Biochemist: The target is the DUF4258 domain-containing protein from Bacteria.

Target sequence: MKIIRDCFGRSIRLTDERMAHILQHPEMIDMEAEIDRVLQSPSEVRLSRSDQSVQLFYEYYAKTRVGGKWLSVVVKYANDDGFVVTAYLTDRLKPGECIWPKK

Starting binder, 77 residues: DFEEFYDLLADYLSGPGSRFTIEFKSDGTNYFLIVSRKGDKLYADLFNLSSDEFEIDEQEVDKSFFERYGLEPEDFQ

The structures are computed, and changes in binding were judged by a structure prediction model's confidence in the interface, not measured at the bench.

Weaker or stronger: the binder with histidine in place of Tyr12 in the first helix, tyrosine in place of Glu23 on strand 1, and tyrosine in place of Phe32 on strand 2?

Structural biologist: Weaker, and by a large margin, in the prediction. In the parent, Tyr12 rests on the target's Arg92. Glu23 hydrogen-bonds with the target's Ser48 and Ser50 and forms a salt bridge with its Lys94. Phe32 lies against the target's Val54, Leu56 and Val74. The model can't settle on a placement for the variant, so its new contacts can't be read. One inference is that an uncharged tyrosine at 23 gives up the pairing with Lys94, but three mutations came together and none can be singled out.

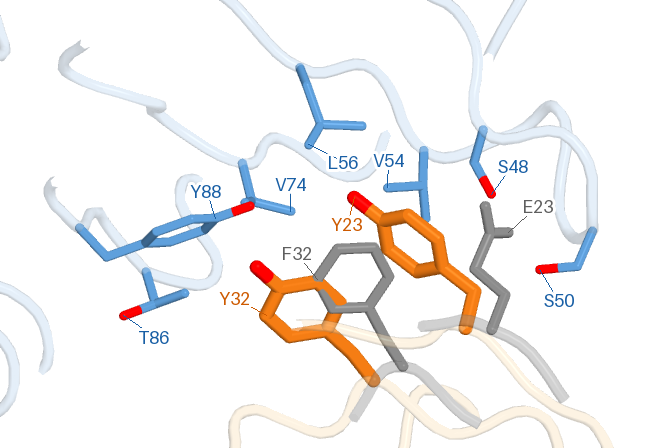
Close-up of tyrosine in place of Glu23 and of Phe32, with old side chains in gray, new ones in orange and target residues, including Ser48, Ser50, Val54 and Leu56, in blue. Dashes in these pictures mark polar contacts in a single prediction; a bond that most other predictions lack is treated as absent in the text.

Biochemist: So the starting design remains the parent. Tell me plainly whether glutamate in place of Asp57, on strand 4, helps or harms the binder's binding.

Structural biologist: Helps, with a large predicted gain. Asp57 hydrogen-bonds with the target's His21 and sits against it. Glu57 keeps both contacts and adds a hydrogen bond to the target's Gln24, though it also comes near Glu17, a like charge. The binder's Asp45 now reaches the target's His21 and His25 as well. The likely reason is length: glutamate has the same charge as aspartate on a longer side chain. This mutation was made alone, so the gain belongs to it.

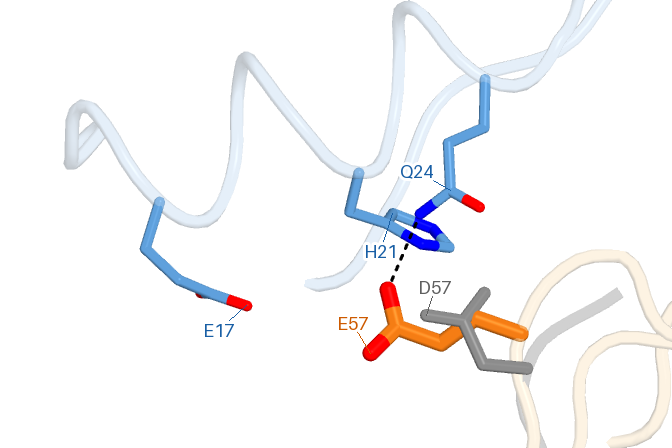
Close-up of glutamate in place of Asp57, with the target's Glu17, His21 and Gln24.

Biochemist: Glu57 is carried forward, then. After glutamine in place of Arg19 on strand 1, leucine in place of Ile34 on strand 2 and tyrosine in place of Phe54 on strand 4, how well does this binder bind?

Structural biologist: Probably better than before; the predicted gain is clear. Arg19 makes a salt bridge with the target's Glu27. Gln19 gives that up, along with backbone hydrogen bonds to Leu89 and Thr90, but hydrogen-bonds with His25 and still lies against Tyr88. Leu34 keeps its contact with Tyr88 and loses the one with Thr86. Tyr54 stays on the target's Arg18 and gains a hydrogen bond to the backbone of Val85, presumably because tyrosine has a hydroxyl that phenylalanine lacks. The whole pose shifts, so the credit can't be divided.

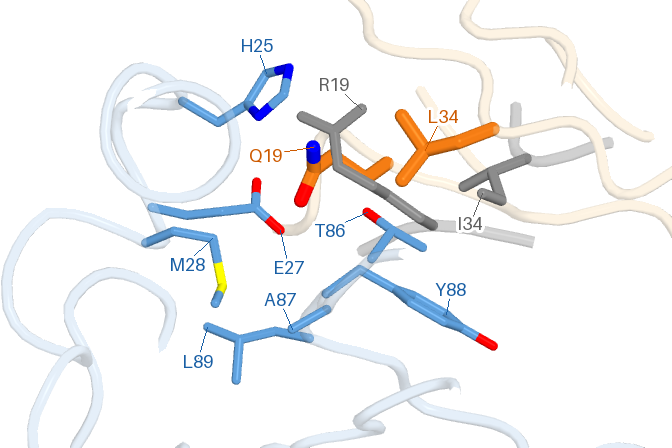
Close-up of glutamine in place of Arg19 and leucine in place of Ile34, with target residues including His25, Glu27 and Tyr88.

Biochemist: All three join the parent. In what direction, if any, would lysine in place of Glu23, methionine in place of Phe32 and glutamate in place of Leu49, in a loop, move binding to the target?

Structural biologist: Downward, and steeply, by the model's estimate. In the parent, Glu23 bonds with Ser48 and lies along Lys94, Phe32 covers Leu56, Val74 and Thr86, and Leu49 touches Asp51 and Val54. No dependable placement emerges for the variant. Charge may be part of it: Lys23 would face the target's Lys94, and Glu49 its Asp51. The three can't be separated.

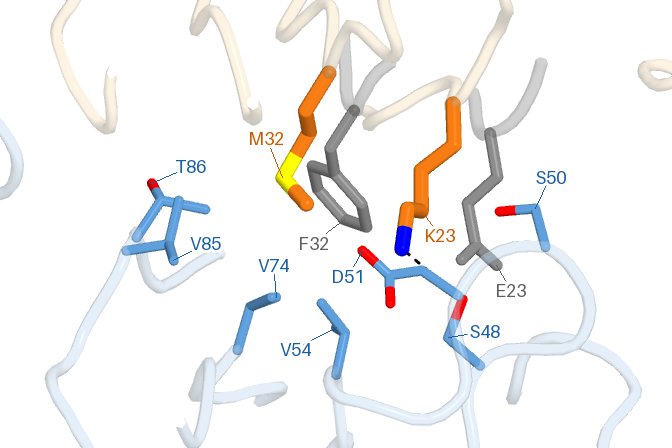
Close-up of lysine in place of Glu23 and methionine in place of Phe32, with target residues including Ser48, Ser50, Val54 and Val74.

Biochemist: The parent stands. Briefly: serine in place of Thr21, asparagine in place of Asp52 and leucine in place of Glu57, and binding?

Structural biologist: Impairs it, with a large predicted loss. Ser21 keeps the target's Tyr88 but loses its hydrogen bonds with Lys94. Asn52 swaps a salt bridge with Lys76 for a hydrogen bond. Leu57 sits against His21, while the parent's Glu57 forms a salt bridge with Arg18. Leucine has no charge to offer that arginine, which may contribute, but the mutations came as a set.

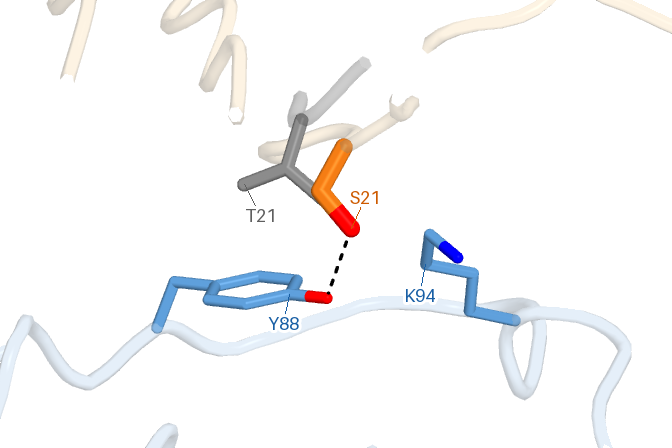
Close-up of serine in place of Thr21, with the target's Tyr88 and Lys94.

Biochemist: Nothing changes in the parent. Which better describes the variant with lysine in place of Ser18, lysine in place of Gln19 and methionine in place of Thr21: a stronger binder than the parent, or a weaker one?

Structural biologist: A much weaker one, as predicted. Ser18, in the loop before strand 1, loses its hydrogen bonds with the target's Glu27, and Lys18 pairs with Asp91 instead. Lys19 gains a salt bridge with Glu27 and keeps His25 and Tyr88. Met21 lies on Tyr88 and Lys94 but loses the threonine side chain's hydrogen bonds. Two new salt bridges accompany a worse result, and the contacts don't say which mutation is to blame.

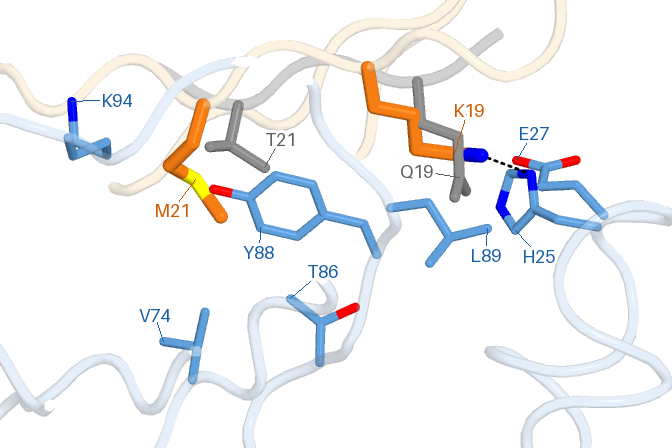
Close-up of lysine in place of Gln19 and methionine in place of Thr21, with target residues including Glu27, Tyr88 and Lys94.

Biochemist: We keep the same parent. Weaker or stronger: the binder with leucine in place of Pro16, in the loop after the helix, and aspartate in place of Glu23 and valine in place of Phe24, both on strand 1?

Structural biologist: Weaker, again by a wide predicted margin. Residue 16 has only marginal contact with the target either way, and residue 24 has no steady contact. Asp23 keeps Ser48 and Ser50 and even forms a salt bridge with Lys94. Elsewhere, Tyr12 loses its hydrogen bond to the backbone of Asp91, and the backbone of Ser18 loses its bond to Glu27. The contacts at the mutated positions don't explain the drop.

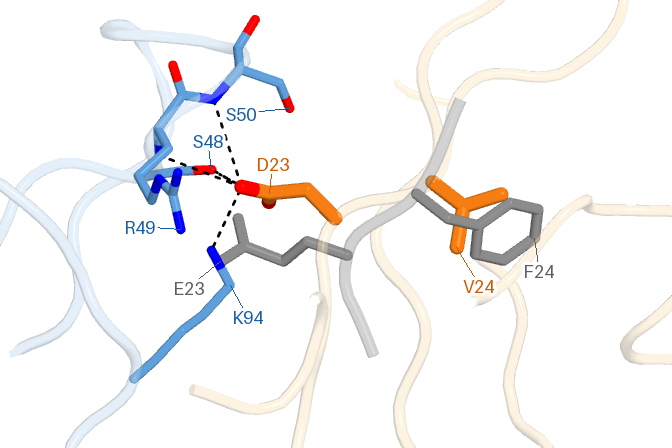
Close-up of aspartate in place of Glu23 and valine in place of Phe24, with the target's Ser48, Arg49, Ser50 and Lys94.

Biochemist: The parent is unchanged. Tell me plainly whether leucine in place of Tyr54 helps or harms the binder's binding.

Structural biologist: Harms, and the predicted loss is large. Tyr54 lies on the target's Arg18 and hydrogen-bonds to the backbone of Val85. Leu54 loses both and rests on His21. The likely reason is that leucine is neither aromatic nor able to hydrogen-bond through its side chain. As the only mutation, it carries the whole loss.

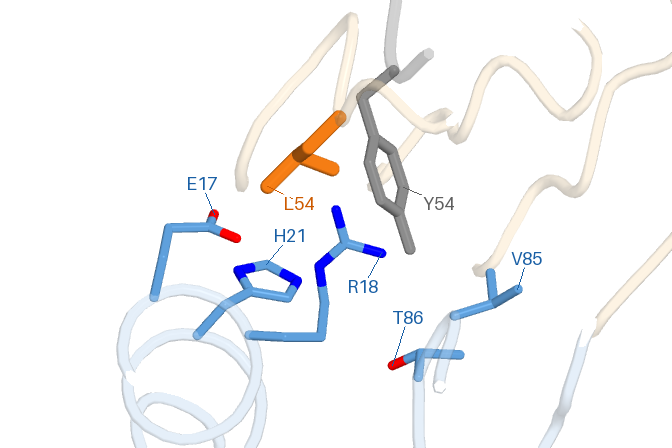
Close-up of leucine in place of Tyr54, with target residues including Arg18, His21 and Val85.

Biochemist: Tyr54 stays. After alanine in place of Pro16, aspartate in place of Glu23 and isoleucine in place of Phe32, how well does this binder bind?

Structural biologist: Probably much less well than before. Phe32 spans the target's Leu56, Val74 and Thr86, whereas Ile32 meets only Val54. A smaller side chain without a ring plausibly covers less of that greasy patch. Asp23 again pairs with Lys94, and residue 16 remains marginal. The blame can't be assigned within the set.

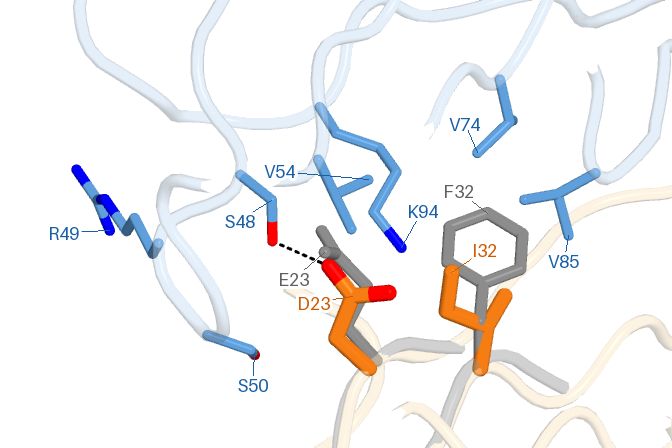
Close-up of aspartate in place of Glu23 and isoleucine in place of Phe32, with target residues including Ser50, Val54, Val74 and Lys94.

Biochemist: The parent holds. In what direction, if any, would phenylalanine in place of Glu23, glycine in place of Ser36 on strand 2 and aspartate in place of Glu58 on strand 4 move binding to the target?

Structural biologist: Downward: a clear predicted loss, though not among the steepest. Phe23 reaches Val54 and Leu56 and still touches Ser48 and Ser50, but gives up the hydrogen bond to Ser48 and the contact with Lys94. Phenylalanine's lack of polar groups may matter beside those residues. Asp58 loses Glu58's hydrogen bond with His25, and residue 36 contributes little in either form. The three effects remain entangled.

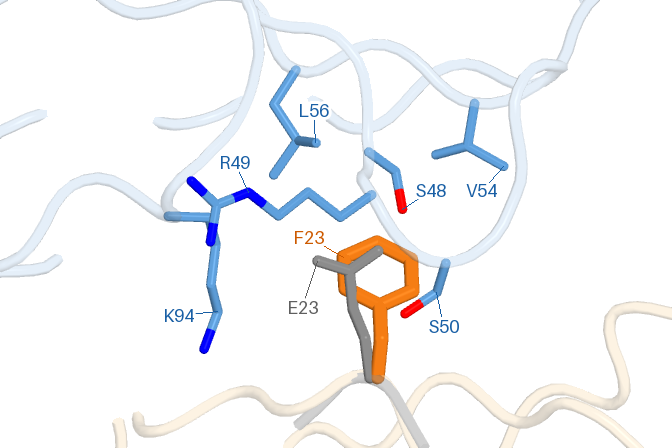
Close-up of phenylalanine in place of Glu23, with target residues including Ser48, Ser50, Val54 and Lys94.

Biochemist: We go on from the same parent. Briefly: phenylalanine in place of Gln19, alanine in place of Ile22 and proline in place of Glu57, and binding?

Structural biologist: Impairs it, severely by prediction. Phe19 still lies against His25, Glu27 and Tyr88 but loses the hydrogen bond with His25. Pro57 loses the salt bridge with Arg18, as any uncharged residue there would. Residue 22 grazes Lys94 before and after. Those losses are plausible contributors, not proven ones.

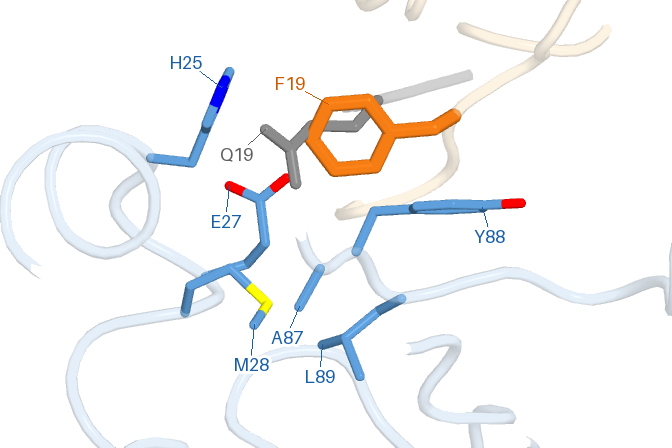
Close-up of phenylalanine in place of Gln19, with target residues including His25, Glu27 and Tyr88.

Biochemist: Gln19 remains. Which better describes the variant with arginine in place of Gln19, and nothing else: a stronger binder than the parent, or a weaker one?

Structural biologist: A weaker one, by a large predicted margin. Arg19 regains the salt bridge with Glu27 and the backbone hydrogen bonds to Leu89 and Thr90. It loses the hydrogen bond with His25, and the bonds from Tyr12 to Asp91 and from Ser18 to Glu27 disappear too. The local contacts look richer, so they don't explain the result. What the single change does show is that the model prefers glutamine here once Leu34 and Tyr54 are in place.

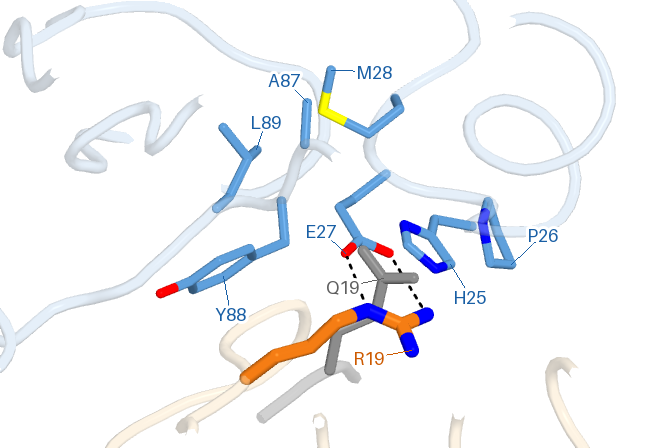
Close-up of arginine in place of Gln19, with target residues including His25, Glu27, Tyr88 and Leu89.

Biochemist: The parent keeps its glutamine. Weaker or stronger: the binder with aspartate in place of Glu23 as its sole mutation?

Structural biologist: Weaker, and once more the predicted loss is large. Asp23 hydrogen-bonds with Ser48 and Ser50 and pairs with Lys94, more than Glu23 manages in the parent. Yet the bonds of Tyr12 to Asp91 and Ser18 to Glu27 are gone. Perhaps the shorter side chain draws the strand into a different position, but that is a guess. At least this result isolates the mutation.

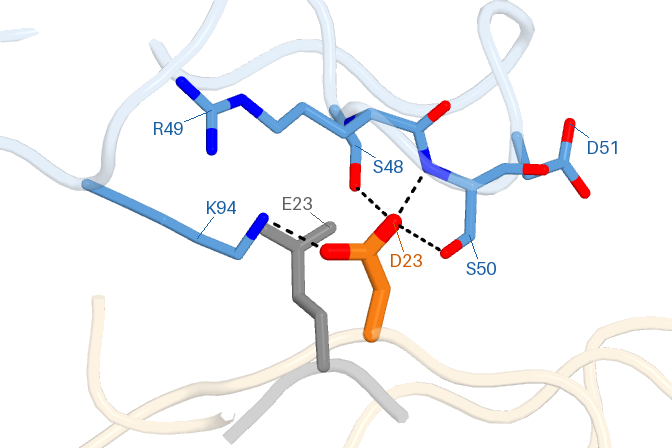
Close-up of aspartate in place of Glu23, with target residues including Ser48, Arg49, Ser50 and Lys94.

Biochemist: Glu23 stays. Tell me plainly whether lysine in place of Tyr12, phenylalanine in place of Leu49 and glycine in place of Asp52, on strand 4, helps or harms the binder's binding.

Structural biologist: Harms, with a steep predicted drop. Tyr12 hydrogen-bonds to the backbone of Asp91, Leu49 touches Asp51 and Val54, and Asp52 lies on Lys76 and Phe83. The model finds no trustworthy placement for the variant. Glycine has no side chain to cover Lys76 and Phe83, which may be one cause among three.

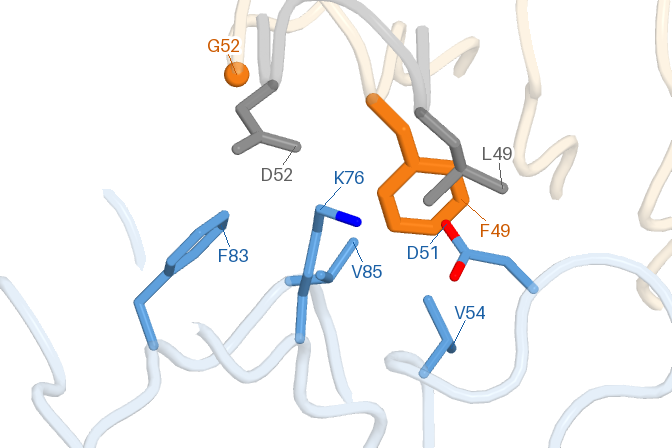
Close-up of phenylalanine in place of Leu49 and glycine in place of Asp52, with target residues including Val54, Lys76 and Phe83.

Biochemist: Still the same parent. After tyrosine in place of Gln19, tyrosine in place of Phe20 and methionine in place of Glu57, how well does this binder bind?

Structural biologist: Probably far less well than before. Tyr19 keeps every contact of Gln19 and adds a hydrogen bond with Glu27. Residue 20 only grazes Arg92 in both versions. Met57 rests on His21 but, being uncharged, can't pair with Arg18. That lost salt bridge is a reasonable suspect, with the usual caution about grouped mutations.

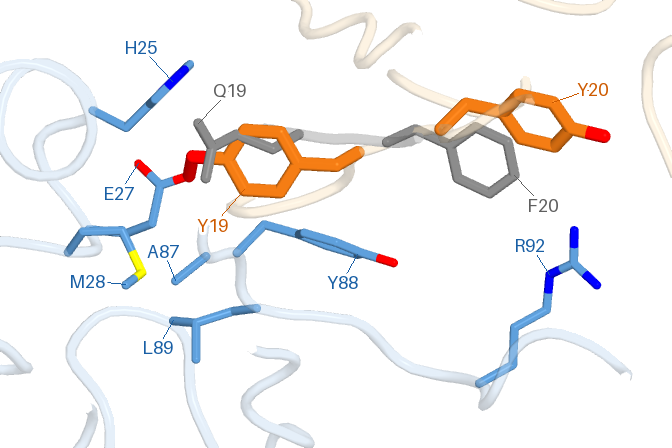
Close-up of tyrosine in place of Gln19 and of Phe20, with target residues including His25, Glu27, Tyr88 and Arg92.

Biochemist: The parent is as it was. In what direction, if any, would glycine in place of Ser18, alanine in place of Asp52 and aspartate in place of Glu58 move binding to the target?

Structural biologist: Upward, a clear predicted gain. Gly18 keeps the backbone hydrogen bond to Glu27 and loses only the side chain's. Ala52 drops the salt bridge with Lys76 but still lies against Lys76 and Phe83. Asp58 exchanges a hydrogen bond with His25 for contact with His21. Perhaps a small nonpolar residue suits the spot beside Phe83, but the gain belongs to the set. All three are carried forward.

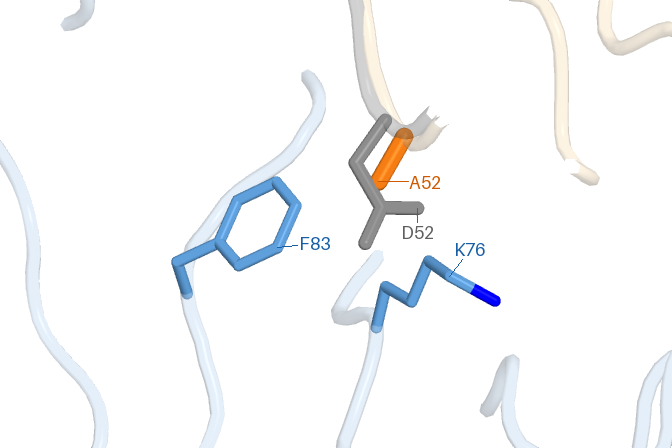
Close-up of alanine in place of Asp52, with the target's Lys76 and Phe83.

Biochemist: Which design is the best overall, and how does it compare with the start?

Structural biologist: This last one, predicted to bind far better than the start. It carries Gly18, Gln19, Leu34, Ala52, Tyr54, Glu57 and Asp58.

Final sequence: DFEEFYDLLADYLSGPGGQFTIEFKSDGTNYFLLVSRKGDKLYADLFNLSSAEYEIEDQEVDKSFFERYGLEPEDFQ

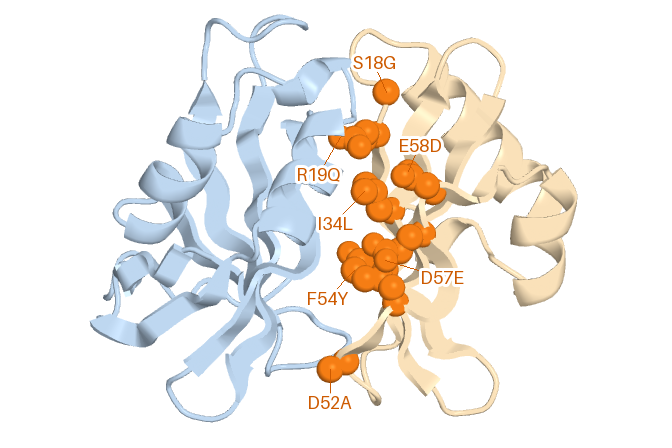
The whole final complex, with the target in pale blue, the binder in pale orange and the side chains that differ from the start as orange spheres.

Biochemist: What, then, does this target want from a binder?

Structural biologist: The firmest lessons come from mutations made alone. The predictions favor glutamate at 57, where it can reach His21 and Arg18; glutamate at 23, near Ser48, Ser50 and Lys94, with even aspartate a poor substitute; glutamine rather than arginine at 19, beside His25 and Tyr88; and tyrosine rather than leucine at 54, on Arg18 and Val85.

Other lessons are softer, because the mutations came in groups. Keep a large aromatic at 32 over Leu56 and Val74; tyrosine, methionine and isoleucine there all appear in losing variants. Keep Tyr12 by Asp91, Thr21 by Tyr88 and Lys94, and Leu49 by Lys76. At 52, alanine appears in a gain, while asparagine and glycine appear in losses, so contact with Lys76 and Phe83 may matter more than charge. Glycine is tolerated at 18, where the backbone reaches Glu27, but lysine came with a loss. Aspartate at 58 appears in both a loss and a gain, so it stays open.

Avoid uncharged residues at 57, and don't judge a mutation by its new contacts alone: arginine at 19 and aspartate at 23 both gained some and were still predicted to bind much less well.